Changes to a minibinder against a VOC family protein

The target is a VOC family protein from a Dehalococcoidia bacterium, possibly just one domain of it.

Target sequence: MIHYENIHHIAFVAADLQRGMEEVGEVYGVDWTTPRHLELPVRDARGDRSLKLSVVYSQQGPLFLEVLQAVPESVWALTPGSHLHHIGVHVDDVEAEISRLEGLGQAIEAAGIGPGGRLNSWAYLQSSQALRVEIMDISGREATAQWARGEIA

Starting binder: MSDEEFDEYLNFYTDIVYEALKERGVESTKEEVRKFLLKKYDEGKLLPYMLFFNFVDVDVEEFKKFR

Structure prediction before any mutation:
């Protein structure tokens, strides 16, 4: 279940990743990881597909900042006039939380596809009226923080 | 993570990387890709990506050197 004490990061989408890092980093006084260039299996309104995503995290936490390179025709599409994209929150069980939120009338905008076709790793809630929320499996919380700070590879 | 969960994730990422390499015109077999991912895991370079976001960094040049 979503609990506000498990908020992990605030994320921005940029037209140009390097410029986004500069602009956001100057405002918030953070340093960045090197960019990661990732292949992701994603389920969204267009179906199941593989997307390429480039991201950085701030090295500073415990509340991290994230900047992502915009990806057209996806949840990471650039919207005019805004870098702000989502808050990320750790939850104990992503599949259960998706079911709970859908039962409350919340739509899932996109989700990461795991082994066996399970949506067990991350999901974005619909953002039409509010700041988008990403739920993420809590089991990776400490390792992600260590990686962002450069404590592990 | 149990051995069964690890194998499930390893197979899943093997398929993703295999298809990504094929898309890029790089010849490979799933066995070669699996061994490459195991080597990265043993070196402590893979685990955070496999566990958190259901995605993997596909480093074509590193793979070519591994083969």
């Amino acid at each position: 279940m979503i609990h506000y004490e498990n908020i992990h990061h605030i994320a921005f989408v940029a037209a140009d990743l390097q410029r986004g890092m500069e602009e956001v980093g100057e405002v918030y006084g953070v340093d960045w990881t090197t960019p990661r260039h990732l292949e992701l299996p994603v389920r969204d309104a267009r179906g199941d597909r593989s997307l390429k995503l480039s991201v950085v995290y701030s090295q500073q936490g415990p509340l991290f900042l994230e900047v992502l390179q915009a990806v057209p025709e996806s949840v990471w599409a650039l919207t005019p006039g805004s870098h702000l994209h989502h808050i990320g929150v750790h939850v104990d069980d992503v599949e259960a939380e998706i079911s709970r939120l859908e039962g409350l009338g919340q739509a899932i905008e996109a989700a990461g596809i795991g082994p066996g076709g399970r949506l067990n790793s991350w999901a974005y809630l619909q953002s039409s009226q509010a700041l988008r929320v990403e739920i993420m499996d809590i089991s990776g919380r400490e390792a992600t923080a260590q990686w962002a700070r450069g404590e592990i590879a | 993570m149990s051995d069964e969960e690890f194998d499930e994730y390893l197979n899943f990422y093997t398929d993703i990387v295999y298809e990504a390499l094929k898309e890029r015109g790089v010849e490979s077999t799933k066995e070669e890709v699996r061994k490459f991912l195991l080597k990265k895991y043993d070196e402590g370079k893979l685990l955070p990506y496999m566990l958190f976001f259901n995605f993997v960094d596909v480093d074509v040049e590193e793979f070519k050197k591994f083969r």

Every structure and binding outcome here was computed, and nothing was measured in the lab.

Trial 1. Y49F+F55G was predicted to bind far better than the starting binder and became the current lead. In binder helix 3, Tyr49 had hydrogen-bonded to the target's Arg36, whereas Phe49 lay against Arg36, Leu38 and Trp147. Loop residue 55 gave up its ring's contact with target Leu38, and the binder shifted, bringing its Asn54 to target Gly114 and Asn120. Removing one ring may have let the other settle onto a largely hydrophobic patch, though neither change was tested alone.

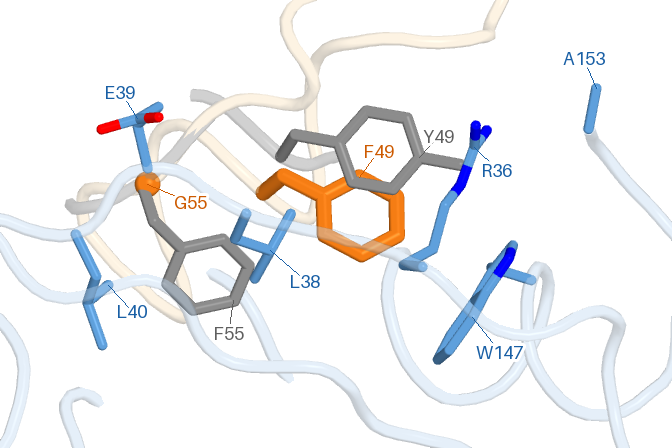
Y49F+F55G near target Arg36, Leu38 and Trp147, with old side chains in gray, new ones in orange and target residues in blue. Dashes in these pictures mark polar contacts in a single prediction; the text follows the consensus of the predictions, so the two can differ.

Trial 2. F12Y+E43Q was predicted to bind worse than the current lead. Tyr12, in binder helix 1, kept the phenylalanine's contacts with target Pro41, Gly114 and Pro115 and added a hydrogen bond to the backbone of Ile113. Residue 43, in helix 2, had no lasting contact in either form. The contacts did not explain the decline.

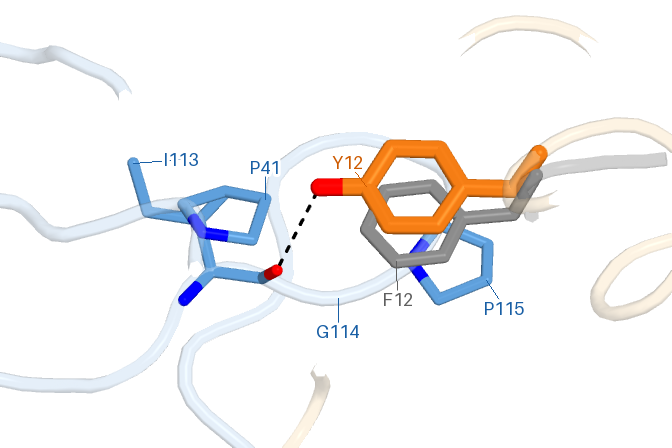
F12Y beside target Pro41, Ile113, Gly114 and Pro115.

Trial 3. E8M made binding far less likely, by the model, and the binder could no longer be placed reliably. Glu8 in helix 1 had rested on target Pro115 and formed a salt bridge with Arg118. Methionine has a similar reach but no charge, so the lost ion pair was the likeliest cause.

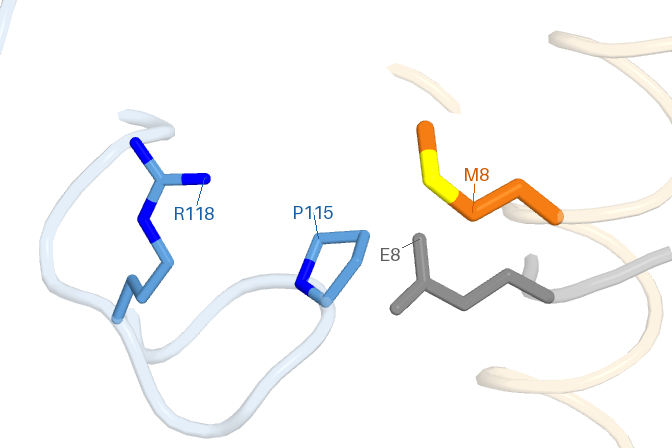
E8M with target Pro115 and Arg118.

Trial 4. F49W came out about level by the score and was not kept. The larger ring still met target Arg36 and Trp147 but exchanged Leu38 for Thr144, while the backbone of binder Phe53 gained a hydrogen bond to target Ser121. The site apparently accepted either hydrophobic aromatic.

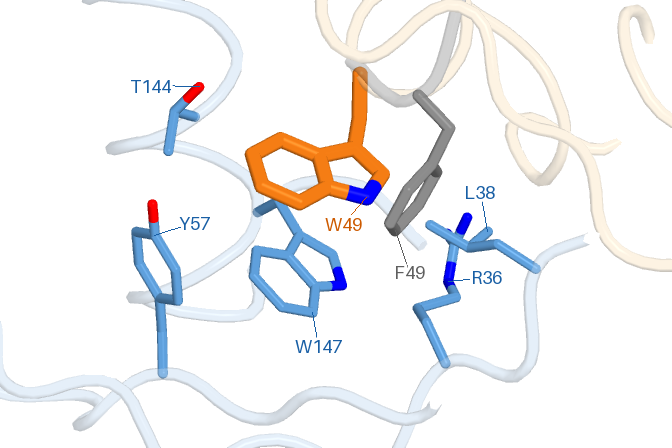
F49W among target Arg36, Leu38, Thr144 and Trp147.

Trial 5. I16V+N54G was predicted to bind better and became the current lead. Val16 in helix 1 touched target Glu39 and Pro41, just as isoleucine had. Loop residue Asn54 had met target Ile113, Gly114 and Ser121 and hydrogen-bonded to Asn120, whereas Gly54 made a backbone hydrogen bond to Ser121. Binder Phe53 gained target Trp147, and binder Val58 left target Glu39. A more flexible loop may have seated Phe53 better, but the credit belonged to the pair.

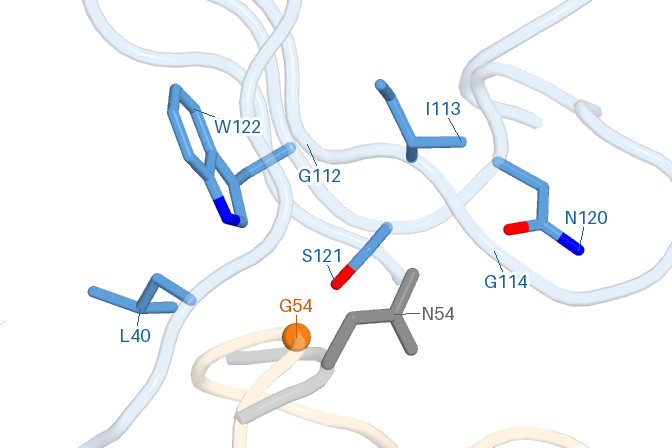
N54G next to target Ile113, Gly114, Asn120 and Ser121.

Trial 6. F12H+F49D was far inferior by the score, and no dependable complex emerged. Binder Phe12 had covered target Pro41 and the Ile113 to Pro115 loop, and Phe49 had covered Arg36, Leu38 and Trp147. Aspartate could in principle pair with Arg36, but a short, charged side chain seemed a poor substitute for a ring beside leucine and tryptophan. This trial could not separate the two changes.

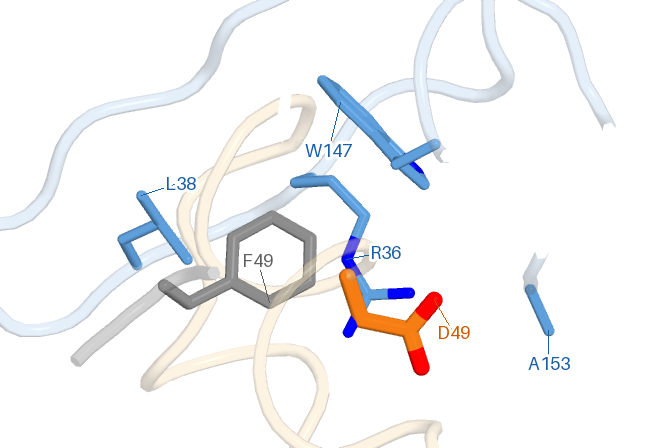
F49D laid onto the earlier design's pose, with target Arg36, Leu38 and Trp147.

Trial 7. With V58E, predicted binding was far worse and the binder's position became uncertain. Val58, in the loop after helix 3, had made a backbone-to-backbone hydrogen bond with target His37. Glutamate could make that bond too, so the side chain was the suspect, perhaps because its charge was repelled by the target's nearby Glu39.

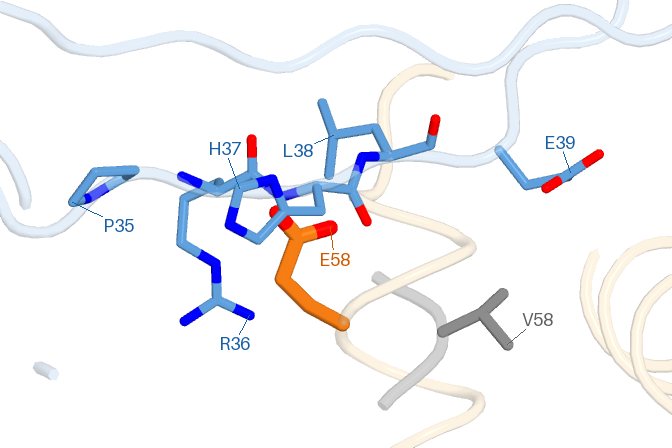
V58E laid onto the earlier design's pose, along target Pro35 to Glu39.

Trial 8. Y9F+F53H was less likely to bind, by the model. Phe9 in helix 1 stayed on target Pro115 but lacked the hydroxyl for tyrosine's hydrogen bond to Asn120. His53 in helix 3 kept the backbone bond to target Trp122 while losing phenylalanine's contacts with Leu38, Val55, Tyr57 and Trp147. A smaller, polar ring probably suited that hydrophobic pocket less well, although either loss could have mattered.

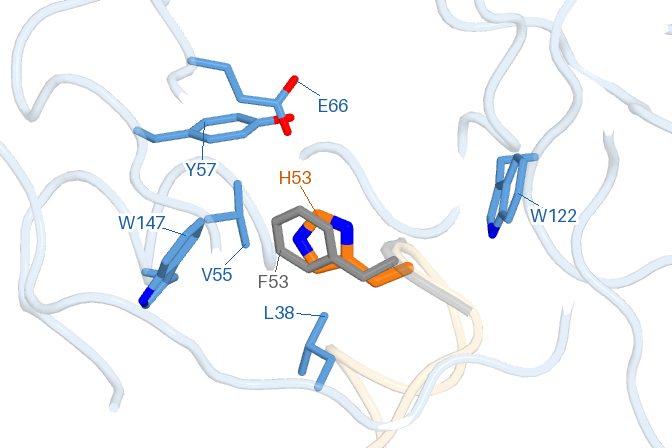
F53H among target Leu38, Val55, Tyr57, Trp122 and Trp147.

Trial 9. G44W+F52Y was predicted to bind worse. Loop residue 44 only grazed target Ile152, whatever its size. In helix 3, Phe52 had sat among target His8, Tyr57, His90, Met136 and Thr144, but Tyr52 lay against Gly140 instead, with a backbone hydrogen bond to Ser121. Binder Val16 also lost target Glu39 and Pro41. The hydroxyl may have fitted the pocket poorly, though replacing the loop glycine could have contributed.

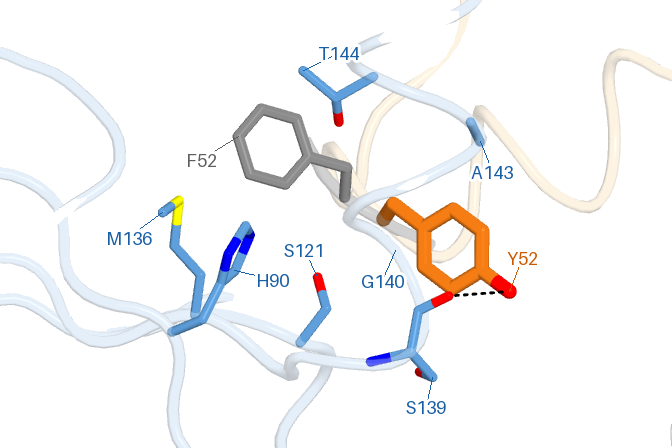
F52Y near target His90, Ser121, Met136, Gly140 and Thr144.

Trial 10. V56I left predicted binding essentially unchanged, and the current lead stayed. Both versions of this binder loop residue made the same backbone-to-backbone hydrogen bond with target Glu39. An extra methylene would be expected to matter little to a main-chain contact.

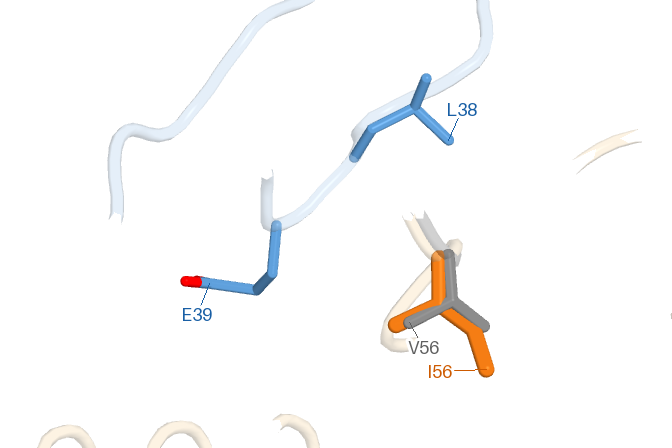
V56I beside target Leu38 and Glu39.

Trial 11. Y9E+F12Y proved inferior by the score. Binder Glu9 still reached target Pro115, but the hydrogen bond to Asn120 was gone. Tyr12 again bonded to the backbone of target Ile113, and binder Val16 lost target Glu39 and Pro41. As in trial 2, the bond from Tyr12 came with no overall gain, though in both cases a second change clouded the reading.

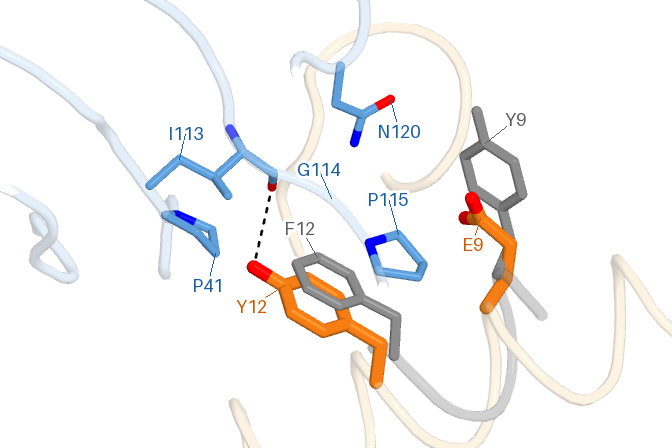
Y9E+F12Y with target Pro41, Ile113, Pro115 and Asn120.

Trial 12. Y9K+F12I+K45E was far less likely to bind, by the model, which found no convincing placement for it. The changes removed both binder rings that had lain on target Pro115, along with Tyr9's bond to Asn120, and reversed the charge of helix 3 residue 45, which had touched target Ala153. Aromatic faces stack well on proline, so losing them was a plausible cause, but not an isolated one.

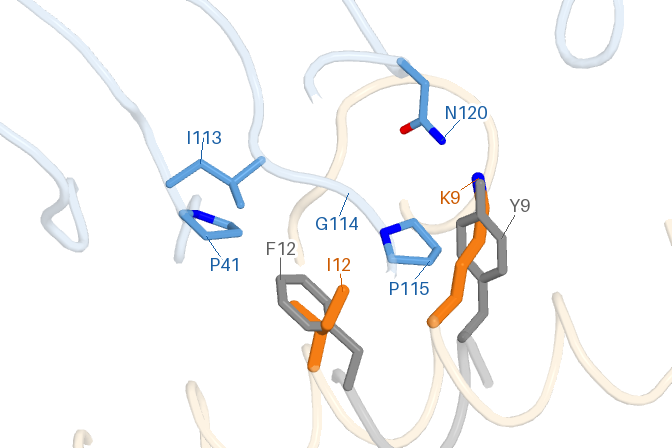
Y9K+F12I near target Pro41, Pro115 and Asn120.

Trial 13. F12P+R24F+F52L was predicted to bind far worse. Binder Pro12 kept only target Pro41, letting go of Ile113 to Pro115, and binder Glu8 also came away from Pro115. Further along helix 1, Phe24 lost arginine's salt bridge with target Glu39 and merely brushed Lys52. The binder's Leu52 met target Thr144 and Trp147 instead of filling the earlier pocket. A proline in mid-helix probably distorted helix 1, so little could be concluded about the leucine.

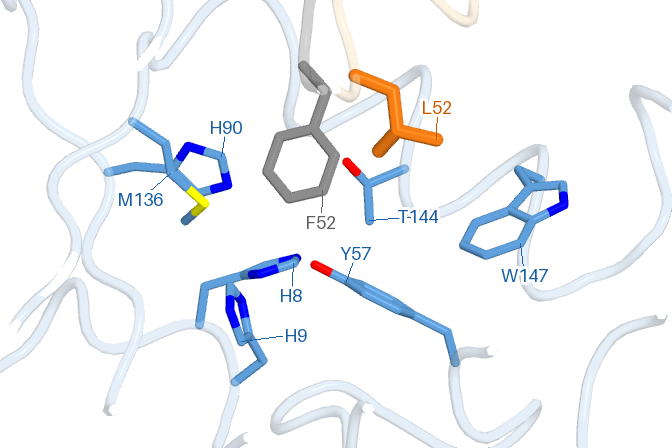
F52L near target Tyr57, His90, Met136, Thr144 and Trp147.

Trial 14. F52M was superior by the score and became the current lead. Met52 left the pocket around target His8, Tyr57, His90 and Met136 and lay along the target helix carrying Ala143, Thr144 and Trp147. Binder Tyr13, Phe49 and Leu51 gained target Pro41, Ile152 and Ser139, respectively, while binder Val16 lost Glu39. The flexible, nonpolar chain may have let helix 3 settle more snugly than either ring had.

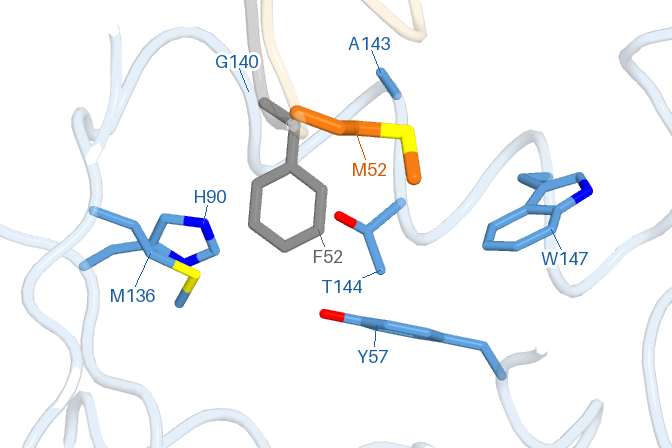
F52M with target Met136, Ala143, Thr144 and Trp147.

Trial 15. F49Y+G54N+G55F, which restored three starting residues, made binding far less likely, by the model. The binder shifted, and its Tyr49 met target Ala143 and Ile152 rather than Arg36, Leu38 and Trp147. The two glycines had hardly touched the target, whereas Asn54 met Leu40 and Pro41 and bonded to the backbone of Ile113, and Phe55 reclaimed Leu38. Binder Pro48, Leu51 and Met52 lost target Ile152, Ser139 and Ala143, respectively. As trial 1 had suggested, a bulky loop may have competed with residue 49 for Leu38.

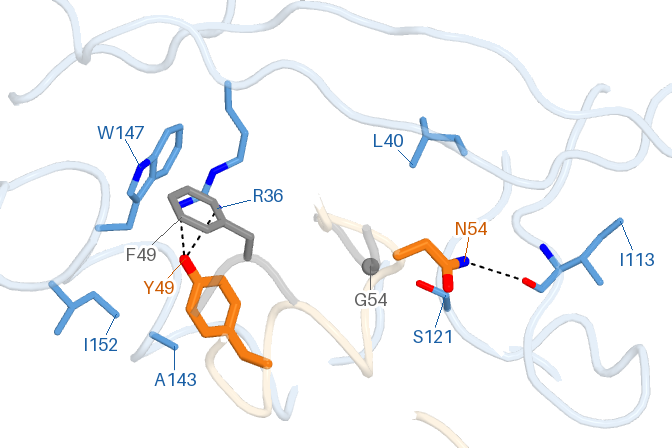
F49Y+G54N with the old binder laid onto the new pose, near target Arg36, Leu40, Ile113, Ala143 and Ile152.

Trial 16. D57Q+E62D was predicted to bind worse. In the binder loop, Gln57 still touched target Arg36 and bonded to the backbone of His37, but could not form aspartate's salt bridge with Arg36. Binder Phe49 lost target Trp147 and Ile152, and Leu51 lost Ser139. Residue 62 in helix 4 made no lasting contact either way, which pointed to the missing charge as the likelier cause.

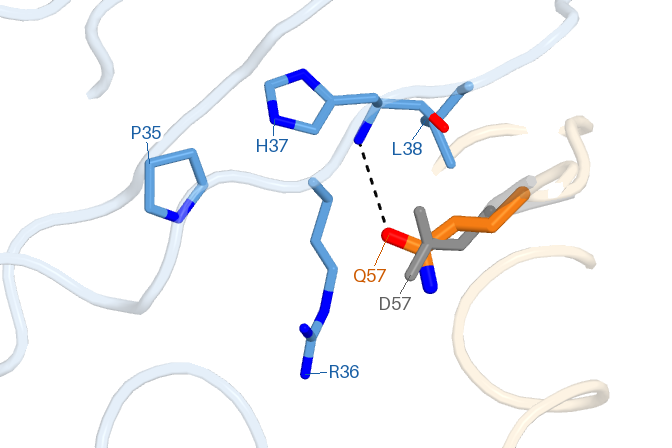
D57Q beside target Arg36 and His37.

Trial 17. F12H+F49W+M50I was more likely to bind, by the model, and became the current lead. Binder His12 gave up target Pro41 but stayed on Ile113 to Pro115 and hydrogen-bonded to the Ile113 backbone. Trp49 kept all of phenylalanine's partners and added target Ala153. Ile50 in helix 3 lost a backbone bond to target Ser121, and binder Val16 regained Glu39. No single change could be credited, especially as F49W had been neutral in trial 4. Still, His12 was tolerated here, making Asp49 the stronger suspect in trial 6.

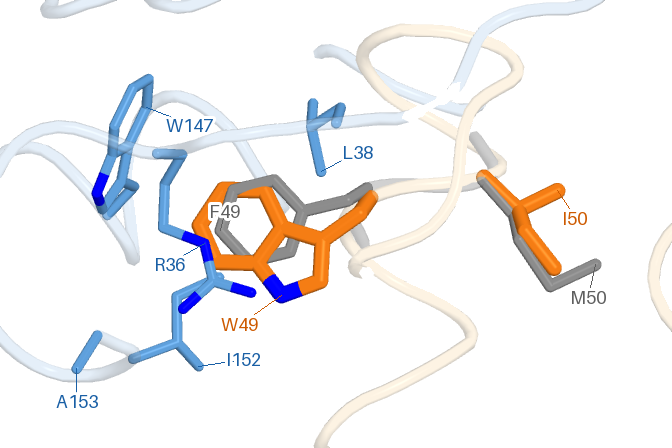
F49W+M50I near target Arg36, Leu38, Trp147, Ile152 and Ala153.

Trial 18. P48I was far inferior by the score. Isoleucine kept the proline's contact with target Ile152 and added Ala143, while binder Leu51 lost target Ser139. These small differences hardly explained so large a drop. Proline's rigid backbone may have helped shape this part of helix 3.

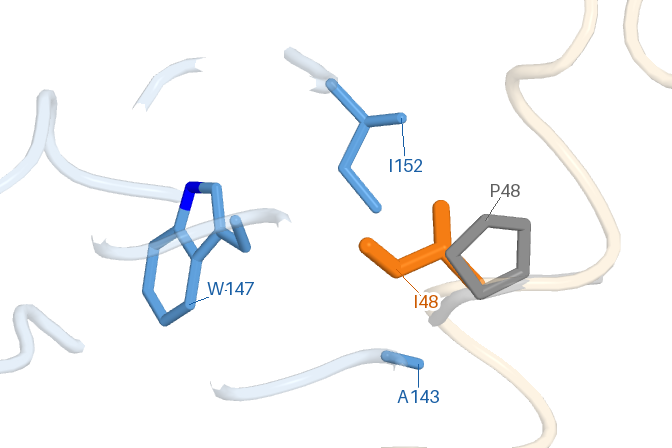
P48I with target Ala143, Trp147 and Ile152.

Trial 19. Y13I+G55E was predicted to bind far worse, leaving no trustworthy model of the complex. Tyr13 in binder helix 1 had rested on target Pro41, and Gly55 had skimmed Glu39 and Leu40. Glutamate would bring bulk and a like charge close to Glu39, consistent with the poorer predictions for designs carrying Phe55, though the loss of the Tyr13 ring may also have counted.

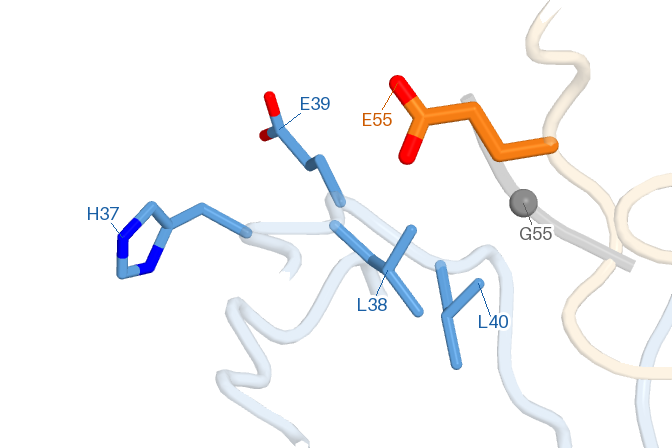
G55E laid along target His37 to Leu40.

The best design overall came from trial 17 and was predicted to bind far better than the start, with a confidently modelled interface. It carried F12H+I16V+Y49W+M50I+F52M+N54G+F55G.

Final binder: MSDEEFDEYLNHYTDVVYEALKERGVESTKEEVRKFLLKKYDEGKLLPWILMFGGVDVDVEEFKKFR

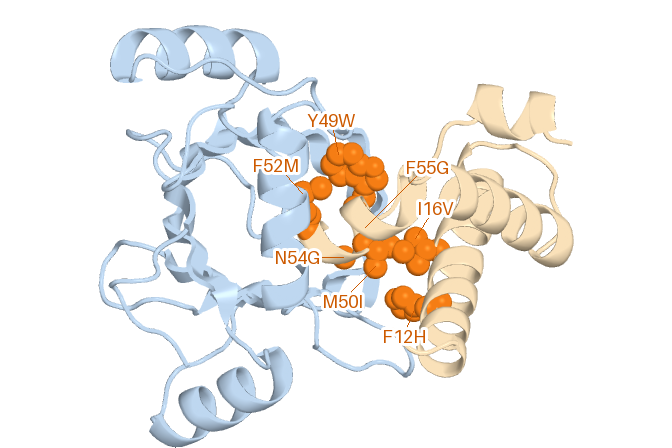
The whole final complex, with the target in pale blue, the binder in pale orange and side chains that differ from the start as orange spheres.

The predictions favored a hydrophobic centre on binder helix 3. That meant phenylalanine or tryptophan at 49 over target Arg36, Leu38 and Trp147, methionine at 52 along Ala143, Thr144 and Trp147, and Phe53 in the pocket of Leu38, Val55 and Tyr57, with proline retained at 48. In the following binder loop they favored glycines at 54 and 55, valine or isoleucine at 56 with its backbone paired to target Glu39, Asp57 opposite target Arg36, and valine at 58.

On binder helix 1, they favored Glu8 paired with target Arg118, Tyr9 bridging Pro115 and Asn120, and phenylalanine or histidine at 12 against the Ile113 to Pro115 loop. The best design also kept Tyr13 and Val16 on target Pro41 and Arg24 paired with Glu39.

The predictions argued most directly against removing the charge at binder position 8, placing an acid at 58 and replacing Pro48 with isoleucine. On the weaker evidence of combined changes, they also disfavored polar groups at 49, 52 and 53, bulk or negative charge at 55, a neutral residue at 57, and tyrosine or a non-aromatic residue at 12.